Redesigning a minibinder against a bacterial hypoxanthine phosphoribosyltransferase

The target is a bacterial hypoxanthine phosphoribosyltransferase.

Target sequence: MEQDMRMMIEEEEIKRRVKELGKTIGEFYSGKNPLVVGVLKGAFIFIADLIREMEIPCEVDFIDVKYYGGKEPGMKVRIERDIKYPVEGRNVLLVDTVLDTGETLSFLVDHFKKLGASSVEVCVLLKKRKERRKEIKPKWVGFEIPDVFVVGYGLDENESYRNARSIFQV

Starting binder: SIKRKSGGGKWNEEERDEFLDDVWALNEQVEDTDDLEEMEELLEEVEELIEEWKENNGDTDDNVYFLLKSAYRTAQRRYEKLKAQ

Predicted starting complex, target first:
Amino acid sequence: MEQDMRMMIEEEEIKRRVKELGKTIGEFYSGKNPLVVGVLKGAFIFIADLIREMEIPCEVDFIDVKYYGGKEPGMKVRIERDIKYPVEGRNVLLVDTVLDTGETLSFLVDHFKKLGASSVEVCVLLKKRKERRKEIKPKWVGFEIPDVFVVGYGLDENESYRNARSIFQV
Amino acid sequence: SIKRKSGGGKWNEEERDEFLDDVWALNEQVEDTDDLEEMEELLEEVEELIEEWKENNGDTDDNVYFLLKSAYRTAQRRYEKLKAQ
């Protein structure tokens, strides 16, 4: 298994960066009681670590989306499970582990704006360097990485490797 | 090697991207080598990239500066493992 994967970001470095991000994000949201929304399943570990480093009151929910476009133009995103709590008037922080094409996050930003969020900001741990059809600029980025396939720390290949503690290039 | 500008203002996007390519290329070399002398040279290269970044950008770009420090710590940990073998 390790022979087929190249270490990209070690567990210790992920931990250090998430701590820094948490501090910065917590300062930004101090007194605002943000609604922190993790994008399932990829972000489930990242959000769990991040919120504990923010050290402010916040509320947590998850959204499950599916990507049905495959290789066809005009890729489609659908919400499989929306968040349970009201969004109107809330300061929403979307948390995803990787920004790839930006289709999912762009869709979700629009979704929460339409539901009446007072603000919507995005945090990603990894931002792939690539040109995107959808313009999206996360307010916080953990690491800018090459446009390569990655697994670990919640990220999968066919549901495998999500529990790996480091991030690997495949 | 492409020469990035020195001094004055921050790099433009192209200069920044070229620098990031160098950092990730160096990270790959760190993973691929198992020779102690090569690792010592790679550690020196990371230090040079850190100084180059600071001279041209300071430490105000948290994600790139963190990446550089992360690259150094990662290389150092691998160096110590090789040395212990």

Every structure and binding outcome here is a computed prediction, and nothing has been measured.

1. Q: Asn27, in the binder's first helix, makes no steady contact with the target. Does Asn27Arg make the binder stick better? A: Yes, predicted binding improves, and this design becomes the incumbent, the one later substitutions build on. Arg27 hydrogen-bonds to the backbone of target Met8 and forms a salt bridge with target Glu13. Arginine's length and positive charge probably let it engage an acidic patch that asparagine cannot reach. Elsewhere, binder Asn63 gains hydrogen bonds to target Glu144, while binder Arg73 lets go of Glu13.

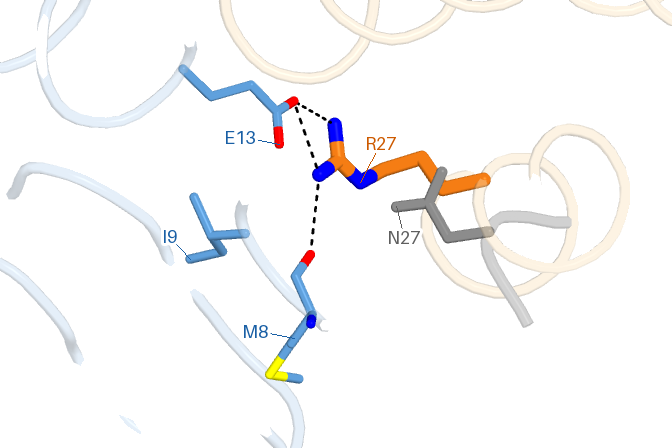
Asn27Arg beside target Met8, Ile9 and Glu13, with the old side chain in gray, the new one in orange and target residues in blue. The close-ups each come from a single predicted structure, whose polar contacts are dashed; some don't hold up in repeat predictions, and the text doesn't count them.

2. Q: Binder Asp61 sits in a loop and only grazes target Arg17. Is binding stronger or weaker with Asp61Arg? A: Neither; it is predicted to be about equal, so the incumbent stays. Arg61 finds a hydrogen bond to target Thr24, but a bond made by a flexible side chain on a loop may gain little over contact with water.

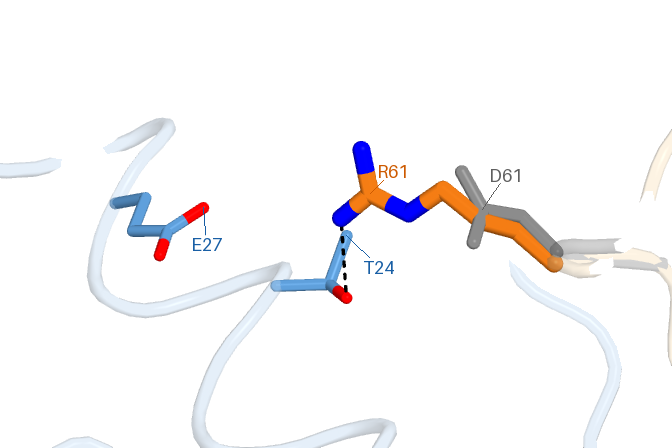
Asp61Arg with target Thr24 and Glu27.

3. Q: The binder's Arg16, in helix 1, forms a salt bridge with target Glu144. What is the expected effect of Arg16Phe? A: It is expected to diminish binding and is dropped. Phe16 rests against target Arg129 but cannot pair with Glu144, and the salt bridge from binder Asp21 to Arg129 also disappears. The ring's packing seems a poor trade for a positive charge beside the target's glutamate.

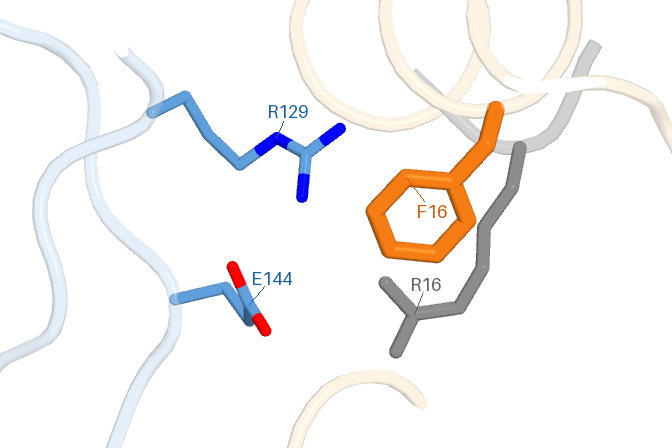
Arg16Phe with target Arg129 and Glu144.

4. Q: Binder loop residues Ser1 and Asp34 have no lasting target contacts. Asp17, in helix 1, lies against target Arg129 and makes a backbone hydrogen bond to it. Asn63, in helix 3, touches target Phe143 and Glu144, hydrogen-bonding to the latter's backbone and side chain. Does Ser1Arg + Asp17Ser + Asp34Thr + Asn63Gln improve the hold? A: No, modelled binding gets worse, and the incumbent stands. Arg1 and Thr34 stay clear of the target, and Ser17 hydrogen-bonds to Arg129. Gln63 keeps the bond to Glu144's backbone but loses the one to its side chain. The longer amide may fit poorly, though the loss cannot be pinned on any one substitution.

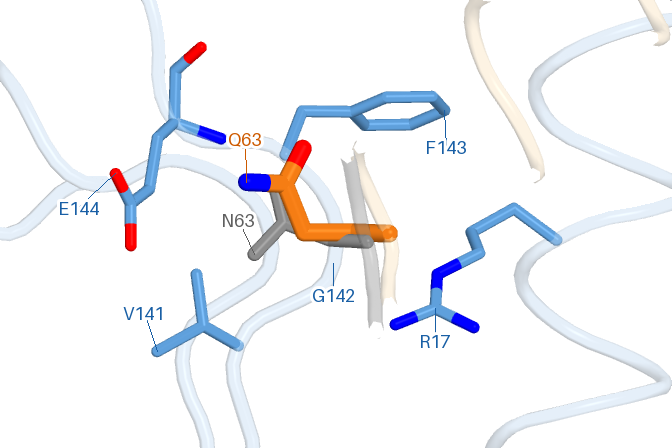
Asn63Gln with target Arg17, Val141, Gly142, Phe143 and Glu144.

5. Q: Ala71, in the binder's third helix, has no steady partner on the target. Stronger or weaker with Ala71Thr? A: Stronger, by prediction, and this becomes the incumbent. Thr71 has no steady partner either. Binder Leu20 now meets target Arg129, binder Glu31 meets target Met7, and the salt bridge to target Glu13 passes from binder Arg27 to Arg73. A small shift in how the helices sit is possible, but the contacts do not clearly explain the gain.

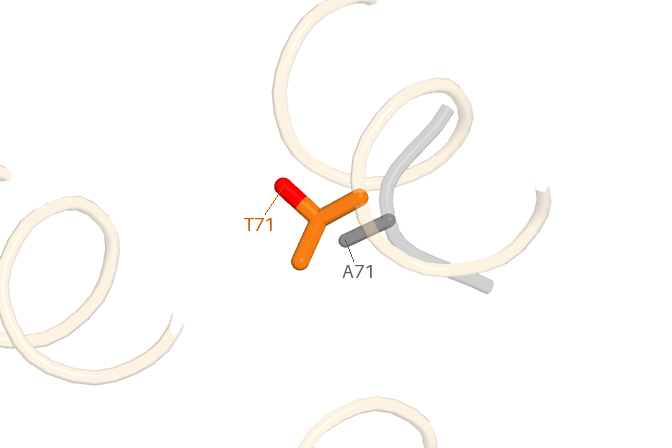
Ala71Thr, with no target residue near enough to draw.

6. Q: Binder Asn63 now nestles against target Val141 and Glu144, still hydrogen-bonded to that glutamate's backbone and side chain. What should we expect from Asn63Asp? A: A large drop in predicted binding, so Asn63 stays. Asp63 keeps the Val141 contact and the backbone bond, but loses the side-chain bond and puts a negative charge beside Glu144. Since the two residues have nearly the same shape, the likely cause is that a hydrogen-bond donor has become a repelling carboxylate. The glutamine variant loses the same side-chain bond.

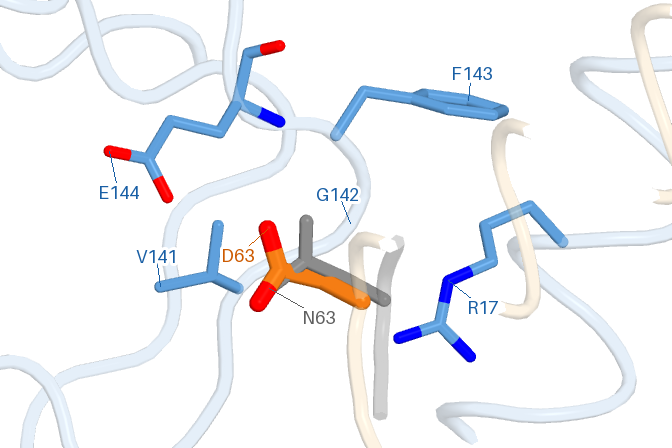
Asn63Asp with target Arg17, Val141, Gly142, Phe143 and Glu144.

7. Q: Binder Arg77, in helix 3, forms salt bridges with target Glu10, Glu12 and Glu13, close to the like charge of target Arg16. Does Arg77Lys help the binder stick? A: No, computed binding stays roughly where it was, and the incumbent keeps its arginine. Lys77 pairs with Glu10 and Glu12 but not Glu13. This acidic cluster appears content with either positive side chain.

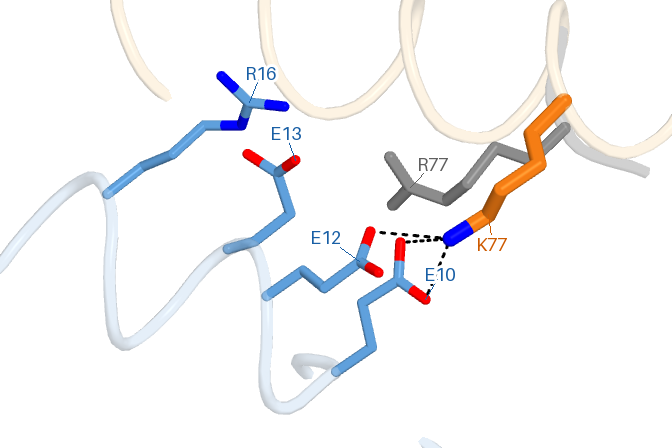
Arg77Lys with target Glu10, Glu12, Glu13 and Arg16.

8. Q: In binder helix 1, Arg16 pairs with target Glu144, and Leu20 leans on target Arg129 and Glu144. In helix 3, Phe66 lies against target Arg16, Arg17, Glu20 and Phe143, and Arg77 engages the acidic cluster. Is Arg16Ile + Leu20Ser + Phe66Tyr + Arg77Pro stronger or weaker? A: Far weaker in the prediction, and it is discarded. The binder cannot be placed reliably on the target, so there are no new contacts to read. Lost charges, a smaller side chain at 20, an added hydroxyl at 66 and a helix-breaking proline could each contribute.

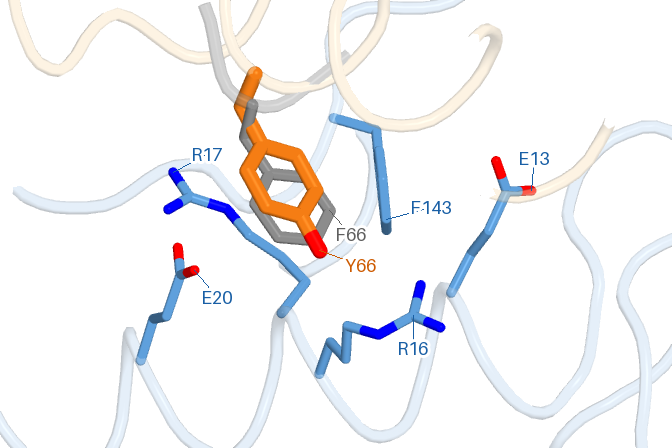
Phe66Tyr with target Glu13, Arg16, Arg17, Glu20 and Phe143.

9. Q: Binder Arg16 bridges to target Glu144, while Glu31, further along helix 1, touches target Met7 near the like charge of target Glu10. In binder helix 3, Leu67 brushes target Phe143, and Ser70 contacts and hydrogen-bonds to target Glu13. What is the expected effect of Arg16Ile + Glu31Tyr + Leu67Met + Ser70Asn? A: Binding is expected to fall sharply, so none is kept. Tyr31 covers target Met7, Met8 and Glu10 and adds hydrogen bonds, Met67 settles on Phe143, and Asn70 hydrogen-bonds to target Glu20 instead of Glu13. Ile16, however, makes no steady contact, and binder Leu20 and Asn63 loosen their hold on Glu144. Damage around Glu144 would fit the Arg16Phe result, although the other substitutions may share the blame.

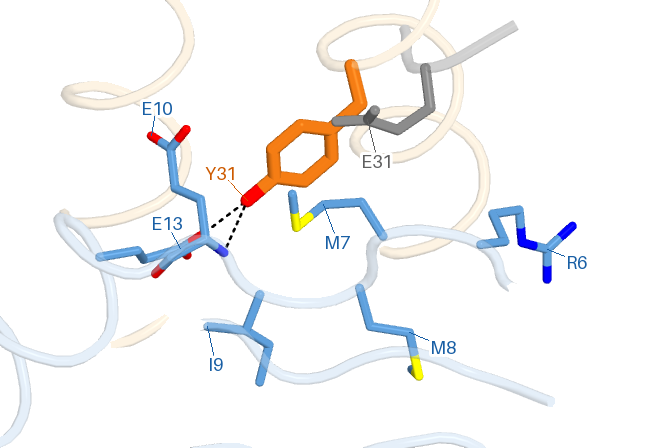
Glu31Tyr with target Arg6, Met7, Met8, Ile9, Glu10 and Glu13.

10. Q: Binder Asp21, in helix 1, makes a salt bridge with target Arg129. Does Asp21Met make the binder stick better? A: No, predicted binding is about unchanged, and the incumbent remains. Met21 lies along Arg129, and binder Arg27 regains its bridge to target Glu13. These contacts may offset the lost charge pair, or that pair may contribute little.

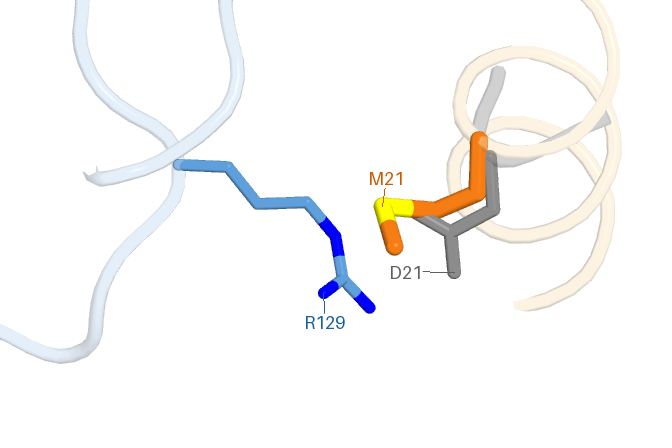
Asp21Met with target Arg129.

11. Q: Along binder helix 1, Asp17 makes a backbone hydrogen bond to target Arg129 and sits near negative target Glu144. Val23 has no steady contact, Glu31 touches target Met7 near negative target Glu10, and Asp32 pairs with target Arg6. Stronger or weaker with Asp17Ser + Val23Ile + Glu31Phe + Asp32Ala? A: Stronger, as modelled, and all four enter the incumbent. Ser17 keeps the backbone bond and adds another hydrogen bond to Arg129, Phe31 packs against Met7 and Glu10, and Ile23 and Ala32 make no lasting contact. Binder Arg27 recovers its bridge to target Glu13, while binder Asn63 loses its bond to Glu144's backbone. Removing acids near target glutamates and adding a ring plausibly outweighs losing the Arg6 bridge, but the credit belongs to the set.

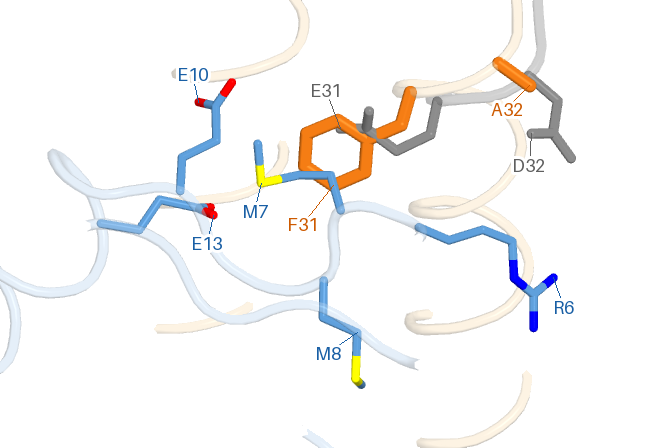
Glu31Phe + Asp32Ala with target Arg6, Met7, Met8, Glu10 and Glu13.

12. Q: Binder Thr60 is a loop residue with no regular target contact. What should Thr60Pro do to binding? A: It is expected to have essentially no effect and is not adopted. Pro60 also stays off the target, and the loop presumably accommodates its rigid backbone.

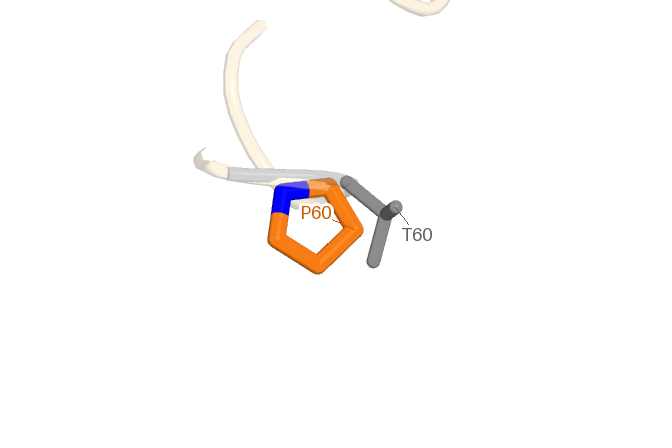
Thr60Pro, with no target residue close enough to show.

13. Q: Thr33, in another binder loop, does not engage the target. Does Thr33Ser improve the hold? A: No, computed binding stays about level, and Thr33 is retained. Ser33 gains no contacts, so the missing methyl group probably matters little to the interface.

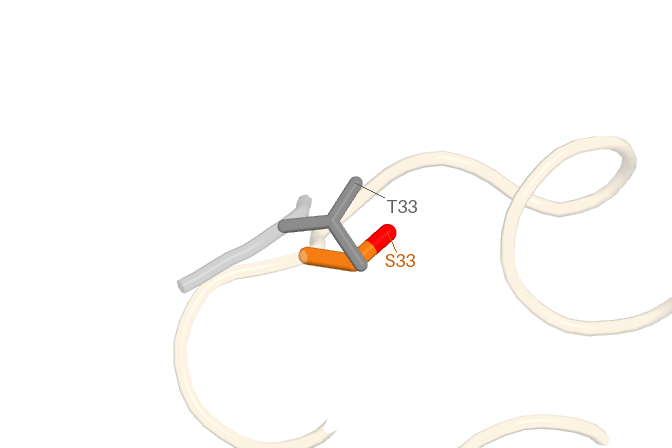
Thr33Ser, with no target residue within drawing distance.

14. Q: Binder Arg73, in helix 3, rests against target Arg16 despite their shared positive charge. Is Arg73Lys stronger or weaker? A: Neither; the prediction is about equal, leaving the incumbent in place. Lys73 loses the packing but remains near that arginine, which gains a hydrogen bond from binder Ser70. The charges are unchanged, which may explain the tie.

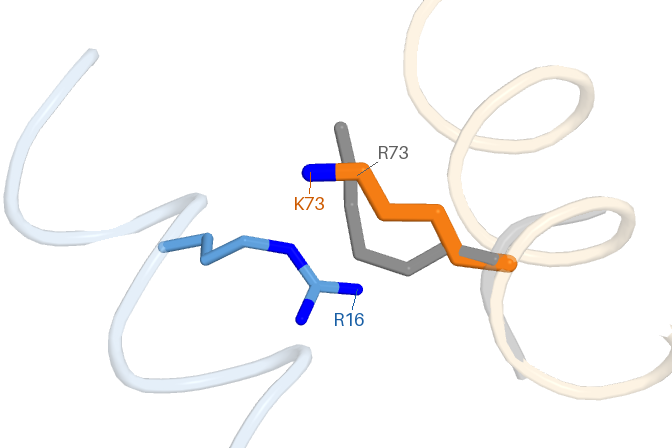
Arg73Lys with target Arg16.

15. Q: Binder Ser17 hydrogen-bonds to target Arg129, Arg27 holds the target's Met8 backbone and Glu13, Phe31 covers target Met7 and Glu10, and Ala32 has no steady partner. What is the expected effect of Ser17Asp + Arg27Tyr + Phe31Gln + Ala32Asp? A: It is expected to diminish binding, and the incumbent holds. Tyr27 keeps the Met8 bond but cannot form a salt bridge with Glu13, which pairs with binder Arg73 and Arg77 instead. Gln31 touches Met7 and bonds to its backbone but leaves Glu10. Asp32 recovers target Arg6, and Asp17 returns a negative charge near target Glu144. That repulsion and the loss of Arg27 and Phe31 are all plausible causes, which this design cannot separate.

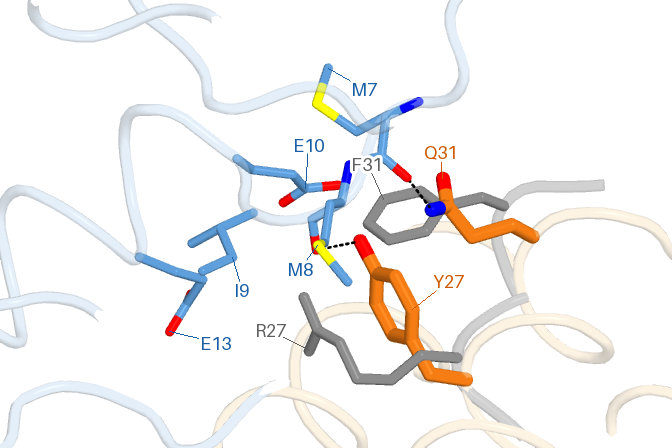
Arg27Tyr + Phe31Gln with target Met7, Met8, Ile9, Glu10 and Glu13.

The best overall is design 11, which carries Asp17Ser + Val23Ile + Asn27Arg + Glu31Phe + Asp32Ala + Ala71Thr. It is predicted to bind far better than the starting binder, with a confidently modelled interface.

Final binder: SIKRKSGGGKWNEEERSEFLDDIWALREQVFATDDLEEMEELLEEVEELIEEWKENNGDTDDNVYFLLKSTYRTAQRRYEKLKAQ

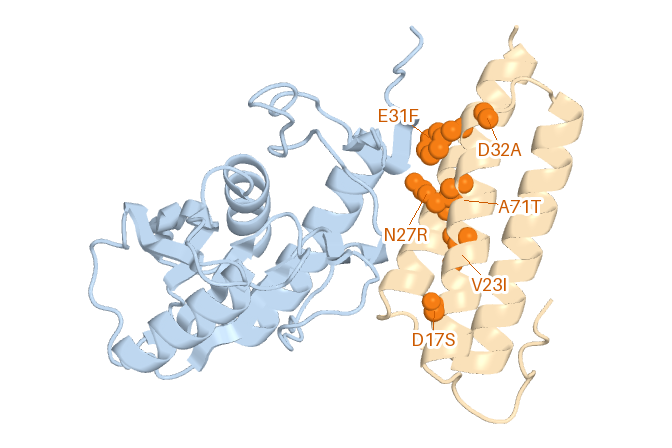
The whole final complex, with the target in pale blue, the binder in pale orange and side chains that differ from the start as orange spheres.

What does this target want from a binder? The predictions favor careful treatment of target Glu144, with a positive arginine at binder position 16 and a short, neutral hydrogen-bond donor, asparagine, at 63. They also favor positive charge facing target Glu10, Glu12 and Glu13, supplied by arginine at binder position 27 and either arginine or lysine at 77.

Hydrophobic packing comes from binder Leu20, Trp24, Phe31, Phe66 and Leu67, with Trp24 spanning target Met8, Ile9 and Glu144 through Pro146, although none of these is tested alone. Small hydroxyl side chains at binder positions 17, 70 and 74 supply hydrogen bonds. Ser17 and Phe31 are favored as part of a group, and Thr71 on its own for unclear reasons.

The substitutions tried at binder positions 21, 33, 60, 61 and 73 make little predicted difference. The predictions argue against an acid at 63, against replacing binder Arg16 with a hydrophobic residue and, more tentatively, against acids at 17 and 31 or proline within helix 3. Extra contacts elsewhere do not appear to make up for a weakened predicted hold on Glu144.